Interface swaps in a minibinder against a DsrE family protein

Target, a DsrE family protein from Betaproteobacteria: MYHLSDGVAQASRAMNNIRNHLTADPTVKIVVVAHGAGLDFLLDGATGSNGQPFAGAIADLANKGVRFAACNNTLQTRNISRDRLAMETAVVPSGVAEVARLQSREQFVYLRP

Starting design, a 63-residue minibinder: NAARRRPVSRATARRMLRIGREAEDEADKKAMVEVLREVGVPAFEGIRVEDITDSSFDRALAQ

Backbone model:
Amino acid sequence: MYHLSDGVAQASRAMNNIRNHLTADPTVKIVVVAHGAGLDFLLDGATGSNGQPFAGAIADLANKGVRFAACNNTLQTRNISRDRLAMETAVVPSGVAEVARLQSREQFVYLRP
Amino acid sequence: NAARRRPVSRATARRMLRIGREAEDEADKKAMVEVLREVGVPAFEGIRVEDITDSSFDRALAQ
């Protein structure tokens, strides 16, 4: 599981890490959990520090089975409509609680790019 | 039935505490406390969820 909370620079590193991870282990289950500023790369029109859009990478990784989860509390606090999220995104009640749950109940390894 | 489950490791518990401490939203801090209690981490025993502060996490991490 990849924990994103630090904005689009972290998200760019995460997308590269996840692509390499899938190459090394094509059957791995990957969940990306985003809250706070880490949610920004999932928003319509988001670009990395190099100006590259995230939408293509998100779609490609989701097609390969990567799950993207966005924190509902962040959406509410920042007044962001769900319509602004990439269509591949699932919304969870709390991003930090989902990170904790994946580690404690589903035995996901914790990774923070 | 399974009266004993593998406990959450100290390293995992401390990671959860740090994540809750750094959460931007009070709702997320409270949600983390609920998970910590469910997995048997005792850091917040005797404290009402509505009384949780950043100091509560700091004290737990100092242990």
């Amino acid at each position: 599981m990849y924990h994103l909370s630090d904005g689009v620079a972290q998200a760019s590193r995460a997308m590269n890490n996840i692509r390499n991870h899938l190459t090394a282990d094509p059957t791995v289950k990957i969940v990306v959990v985003a809250h706070g500023a880490g949610l920004d790369f999932l928003l319509d029109g988001a670009t990395g520090s190099n100006g590259q859009p995230f939408a293509g990478a998100i779609a490609d990784l989701a097609n390969k089975g990567v799950r993207f989860a966005a924190c509902n509390n962040t959406l509410q606090t920042r007044n962001i409509s769900r319509d602004r999220l990439a269509m591949e995104t699932a919304v969870v009640p709390s991003g930090v609680a989902e990170v904790a749950r994946l580690q404690s109940r589903e035995q996901f390894v914790y990774l923070r790019p | 039935n399974a009266a004993r489950r593998r406990p959450v490791s100290r390293a995992t518990a401390r990671r959860m505490l740090r994540i809750g401490r750094e959460a931007e939203d009070e709702a997320d801090k409270k949600a983390m406390v609920e998970v910590l209690r469910e997995v048997g981490v005792p850091a917040f025993e005797g404290i009402r969820v509505e009384d949780i502060t950043d100091s509560s996490f700091d004290r737990a991490l100092a242990q």

The site is largely helical, comprising target Asn73 and Thr77 and a stretch from Val96 to Ser104, bordered by His3, Ser94 and Tyr110. From the binder's first helix, Arg15 hydrogen-bonds to target Gln103 and rests on Tyr110, Met16 meets target Ala100, and Ile19 lies against target His3, Val96 and Tyr110. Binder Asp25, in the following loop, hydrogen-bonds to target Thr77. In the binder's second helix, Asp28 hydrogen-bonds to target Asn73 and Ser94, while Ala27, Met32 and Val35 add packing. All structures and binding effects described here come from computation, not experiment.

1. R15I+I19L+A27P scores far below the starting design, the initial running best, and yields no reliable pose. Isoleucine cannot make binder Arg15's hydrogen bond to target Gln103, leucine reshapes the contact with target Val96, and proline may disturb the second helix beside target Asn73. Their effects cannot be separated.

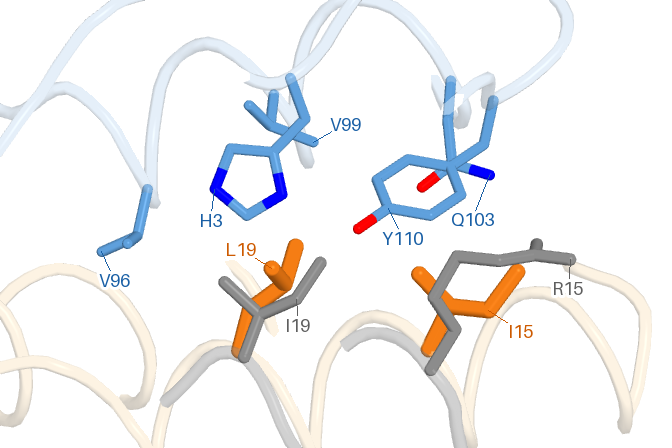
I19L and R15I near target His3, Val96, Gln103 and Tyr110, with old side chains gray, new ones orange and target residues blue. Only one of the repeated predictions is pictured each time, with dashes for its possible hydrogen bonds; the discussion ignores those that don't recur across predictions.

2. I19Y is predicted to bind much more weakly, and its placement is uncertain. Binder Ile19 fits among target His3, Val96 and Tyr110, a space that probably cannot take a larger ring with a polar tip.

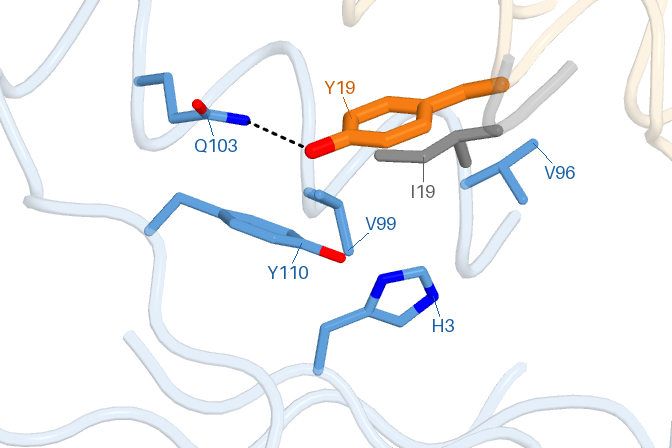
I19Y with target His3, Val96, Val99 and Tyr110.

3. D28P is expected to hurt greatly, leaving no dependable model of the complex. Proline removes the binder carboxylate that hydrogen-bonds to target Asn73 and Ser94, and it may also strain the second helix.

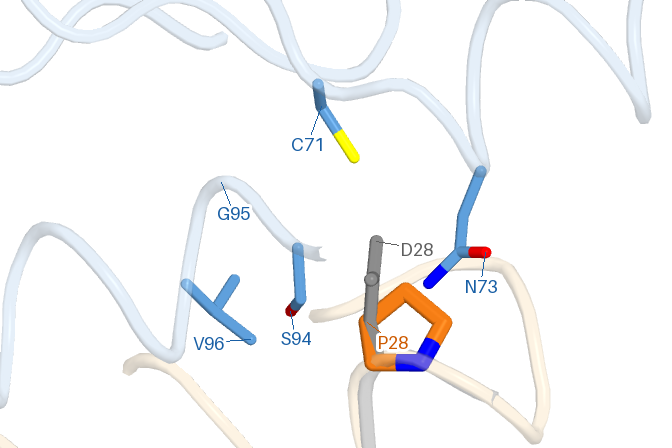
D28P, overlaid on the earlier pose, with target Asn73, Ser94 and Val96.

4. R15K+D28A+E38R scores far below the running best, with no settled pose. Alanine cannot bond to target Asn73 and Ser94, lysine alters the group facing target Gln103, and binder position 38 turns positive where it grazed target Arg105. Any of these could contribute.

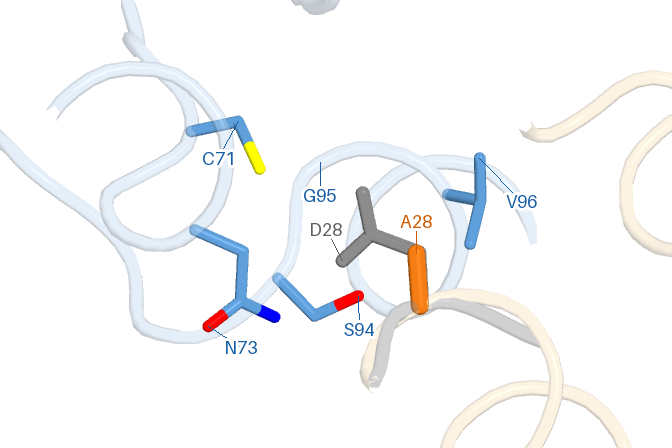
D28A, overlaid on the earlier pose, with target Asn73, Ser94 and Val96.

5. For M16Y+E24H+M32E, predicted binding is much weaker and the pose is unresolved. Binder Met16 lay on target Ala100, Met32 on target Val96 and Ala100, and Glu24 only skimmed target Gly36 and Ala37. Placing a charge at 32 against nonpolar surface is a plausible cost, though it is not tested alone.

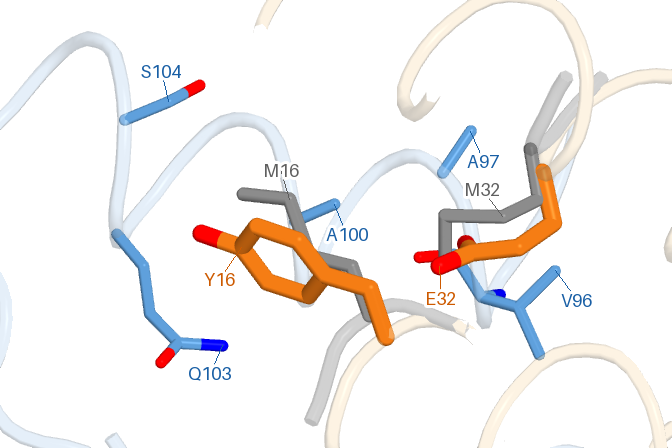
M16Y and M32E with target Val96, Ala100 and Gln103.

6. R15K alone is expected to hurt severely, and no convincing pose emerges. Positive charge is evidently insufficient at this binder position. Arginine's longer reach and flat guanidinium group probably suit both bonding to target Gln103 and lying against target Tyr110.

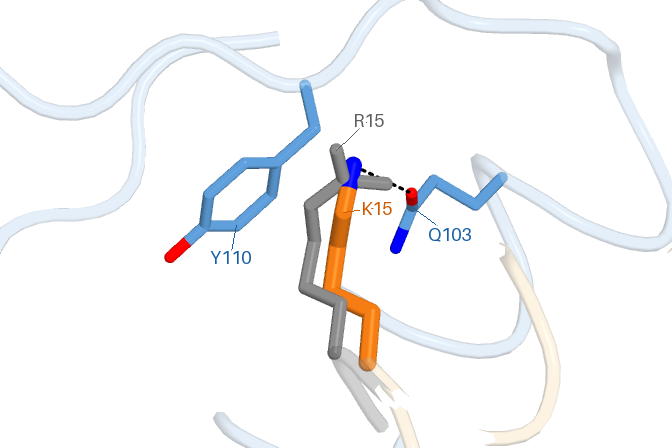
R15K with target Gln103 and Tyr110.

7. D25Q+A27I+E38F scores below the running best and cannot be placed with confidence. The swaps lengthen and neutralize the binder's partner for target Thr77, add bulk beside target Asn73, and put a ring near target Arg105. Which matters most is unresolved.

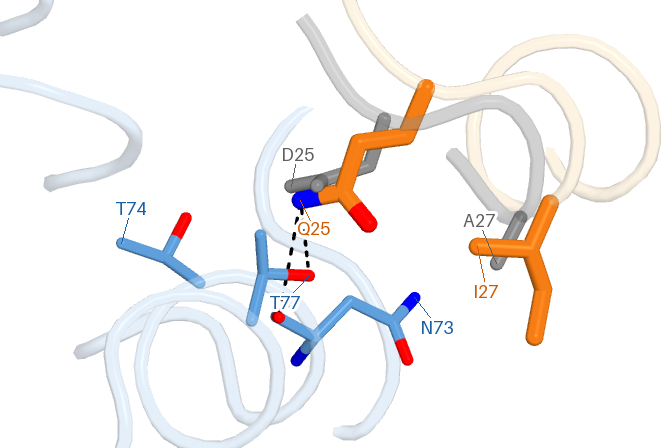
D25Q and A27I with target Asn73, Thr74 and Thr77.

8. V39L is predicted to bind more tightly and becomes the running best. Valine, in the binder's second helix, hardly reaches target Ser104, whereas the longer leucine packs against it, probably filling a gap. Elsewhere, binder Glu24 gains a hydrogen bond to target His35 and contact with Gly36, while binder Val35 leaves target Ala100, so small shifts may also contribute.

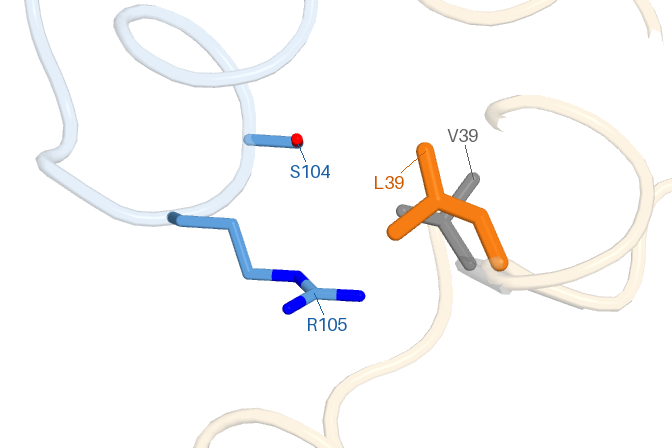
V39L with target Ser104 and Arg105.

9. A31I is predicted to bind far more weakly, without a trustworthy pose. Binder Ala31, in the second helix, only brushes target Ser94 and Ala97. That light contact seems to reflect close quarters, with too little room for a larger side chain.

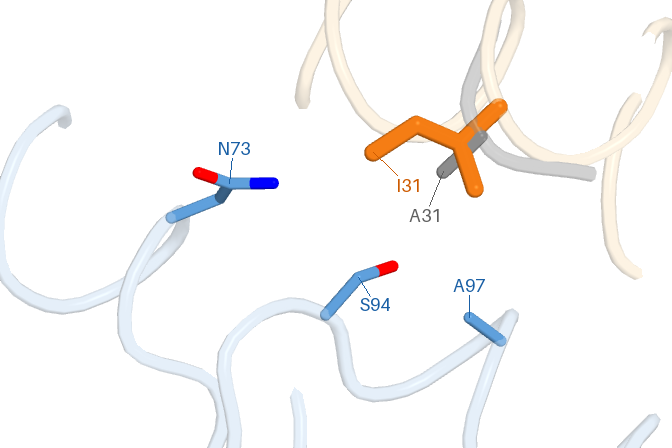
A31I with target Asn73, Ser94 and Ala97.

10. M16W+A27N+D28E scores above the running best and replaces it, with Leu39 retained. Binder Trp16 keeps methionine's contact with target Ala100, extends to Ser104 and hydrogen-bonds to Gln103. Binder Asn27 sits against target Asn73, as alanine did. Binder Glu28 preserves the bonds to target Asn73 and Ser94, adds packing with Cys71 and Ser94, and reaches the backbone of Gly95 and Val96. Those target residues begin a helix, where free backbone NH groups typically suit a carboxylate.

These gains appear to outweigh binder Glu24's loss of target His35 and Gly36, binder Met32's loss of target Ala100, and a new like-charge approach of binder Arg6 to target Arg105. No swap can be credited individually.

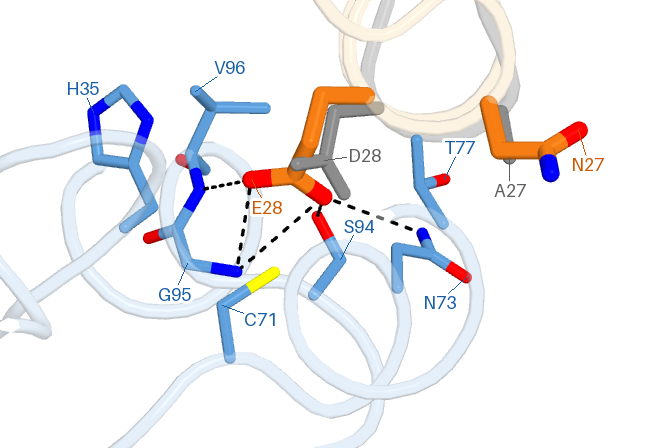
D28E and A27N with target Cys71, Asn73, Ser94, Gly95 and Val96.

11. T12R+R15M+I19E is expected to hurt greatly, and the pose becomes uncertain. Binder Thr12 had little contact with target Gln103, and Arg15 now only rests on target Tyr110. Glutamate at 19 puts a charge where isoleucine covered target His3, Val96 and Tyr110, a likely but unisolated penalty.

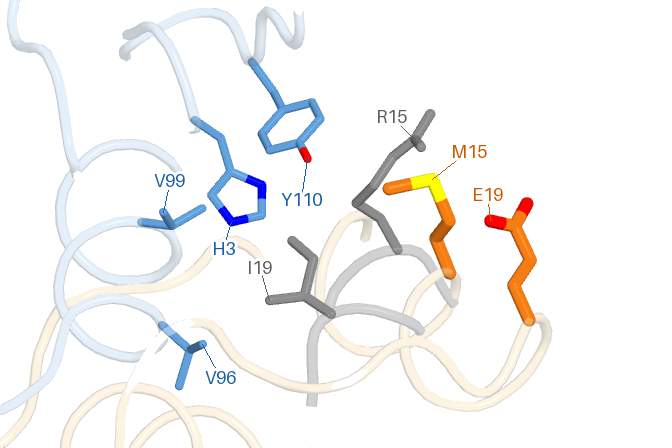
I19E and R15M, overlaid on the earlier pose, with target His3, Val96 and Tyr110.

12. D25H+E28L+M32L scores far below the running best and gives no credible pose. Leucine at binder position 28 cannot hydrogen-bond to target Asn73, Ser94 or the nearby backbone. The accompanying swaps, facing target Thr77 and Val96, may add to the loss.

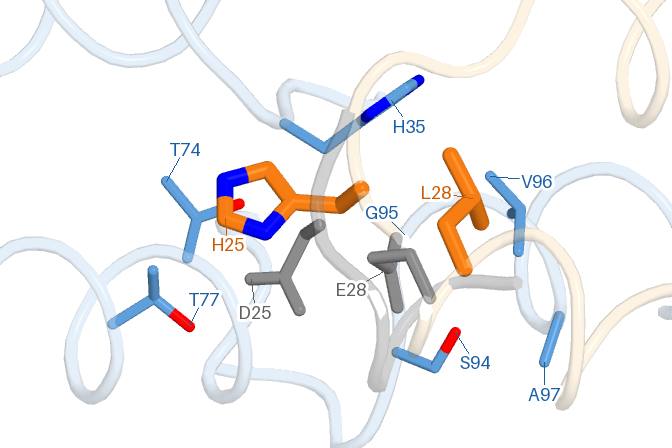
E28L and D25H, overlaid on the earlier pose, with target Thr77, Ser94, Gly95 and Val96.

13. R5K+R6E+E28Q is predicted to bind more weakly. Binder Gln28 still hydrogen-bonds to target Asn73 and Ser94 but loses the backbone bonds to Gly95 and Val96 and the packing on Cys71 and Ser94, suggesting that the carboxylate matters. Binder Asn27 also leaves target Asn73. Position 5 of the binder makes no stable contact either way, and Glu6 gives up both the contact and the like-charge approach to target Arg105. New contacts from binder Glu24 to target His35 and Gly36, and from binder Trp16 to target Gln103, do not compensate.

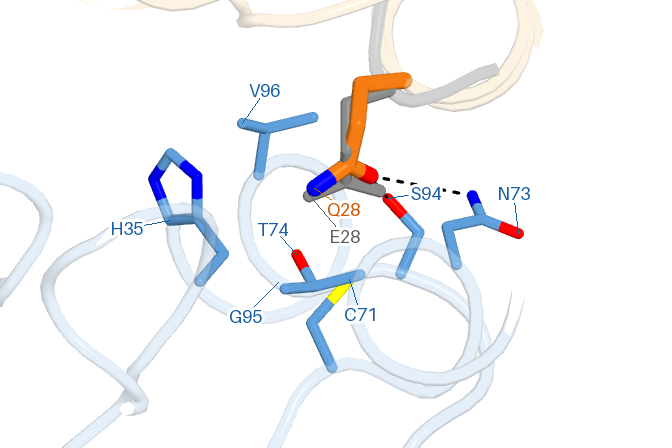
E28Q with target Cys71, Asn73, Ser94, Gly95 and Val96.

14. With E28R, predicted binding is far weaker and no firm pose remains. Arginine is bulkier than the binder's glutamate and oppositely charged, and it probably cannot accept hydrogen bonds from the backbone of target Gly95 and Val96.

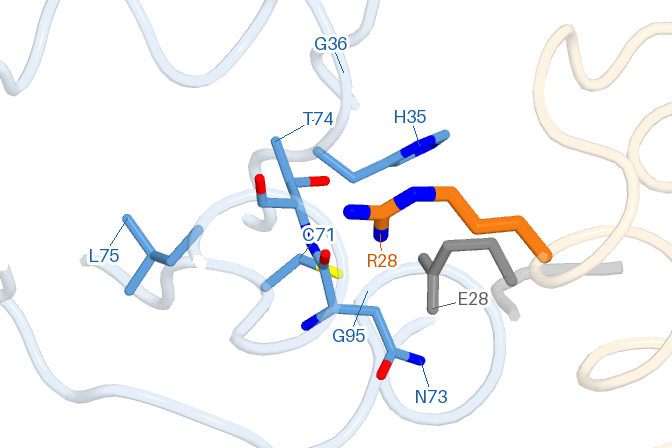
E28R, overlaid on the earlier pose, with target His35, Cys71, Asn73 and Gly95.

15. I52L scores about level with the running best and is not kept. Neither side chain at this binder loop position has lasting contact with the target, consistent with the neutral result.

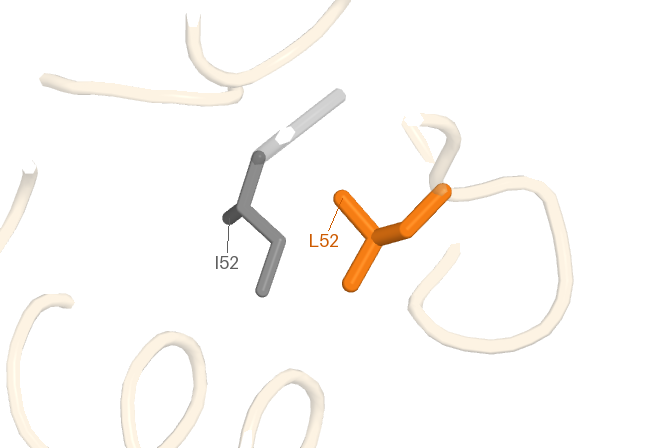
I52L, with the old binder overlaid on the new pose and no target residue near enough to draw.

16. I19L+E28H+A31N is expected to hurt badly, with no reliable placement. Histidine replaces the binder carboxylate at target Ser94, Gly95 and Val96, asparagine enlarges position 31 beside target Ala97, and leucine changes the fit against target Tyr110. The result agrees with earlier sensitivity at these positions without isolating any.

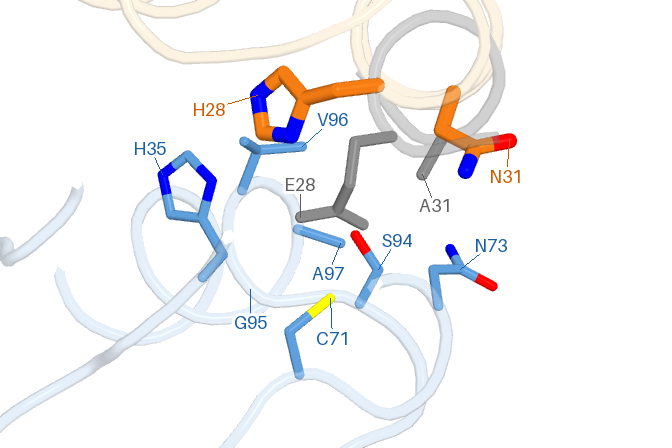
E28H and A31N, overlaid on the earlier pose, with target Asn73, Ser94, Val96 and Ala97.

17. P7R+R18L+E26I is predicted to bind more tightly and becomes the running best. None of these binder positions, in a loop and the two helices, touches the target consistently before or after. The like-charge approach of binder Arg6 to target Arg105 disappears, which may help, but the contacts otherwise do not explain the gain.

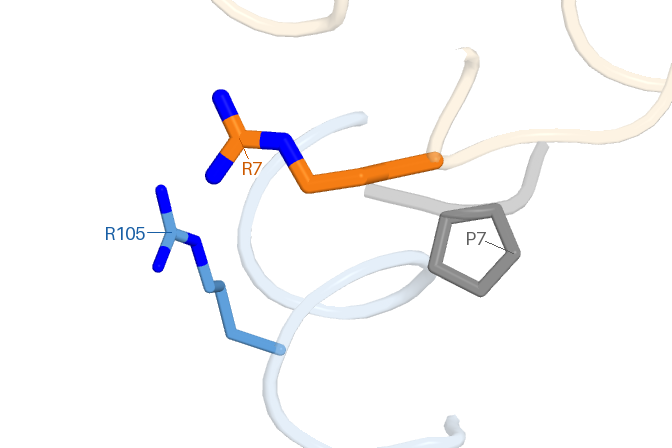
P7R with target Arg105.

18. A3S+E28D+K29R scores far below the running best. Binder positions 3 and 29 stay clear of the target. Binder Asp28 keeps the hydrogen bonds to target Asn73 and Ser94 but no longer reaches Cys71 or the backbone of Gly95 and Val96. Binder Asp25 trades packing on target Thr77 for Asn73, while binder Glu24 and Met32 regain target Gly36 and Ala100, respectively. The shorter acid at 28 is the likeliest cause, though it is not isolated.

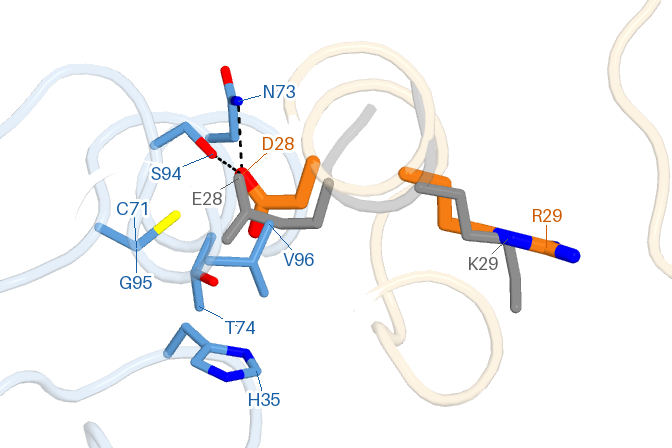
E28D and K29R with target Cys71, Asn73, Ser94, Gly95 and Val96.

The best design overall is candidate 17, carrying P7R+M16W+R18L+E26I+A27N+D28E+V39L. It scores far above the starting design, and its interface is modelled with confidence.

Final design: NAARRRRVSRATARRWLLIGREAEDINEKKAMVEVLRELGVPAFEGIRVEDITDSSFDRALAQ

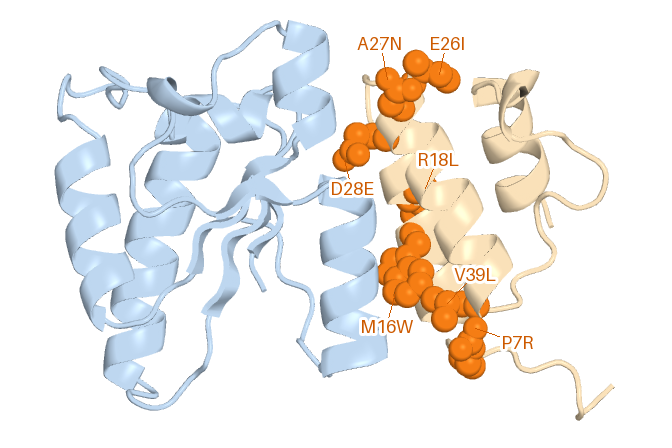
The final complex, with the target pale blue, the binder pale orange and side chains that differ from the start as orange spheres.

The predictions favor glutamate at binder position 28, long enough to bond with target Asn73, Ser94 and the backbone of Gly95 and Val96. Beside it, binder Asp25 bonds to target Thr77 and Asn27 rests on target Asn73. They also favor nonpolar cover, with binder Ile19 against target His3, Val96 and Tyr110, Met32 on target Val96, and Val35 on target Ala97. The binder's first helix does best with Arg15 against target Tyr110 and Trp16 spanning target Ala100, Gln103 and Ser104, although tryptophan is tested only in combination. Leucine at binder position 39 is expected to help, though its contact with target Ser104 is not evident in the final model.

The clearest swaps to avoid, each disfavored on its own, are lysine at binder position 15, tyrosine at 19, proline or arginine at 28, and isoleucine at 31. Combined swaps also argue for keeping charge off the nonpolar contacts at 19 and 32, and against shortening or neutralizing Glu28.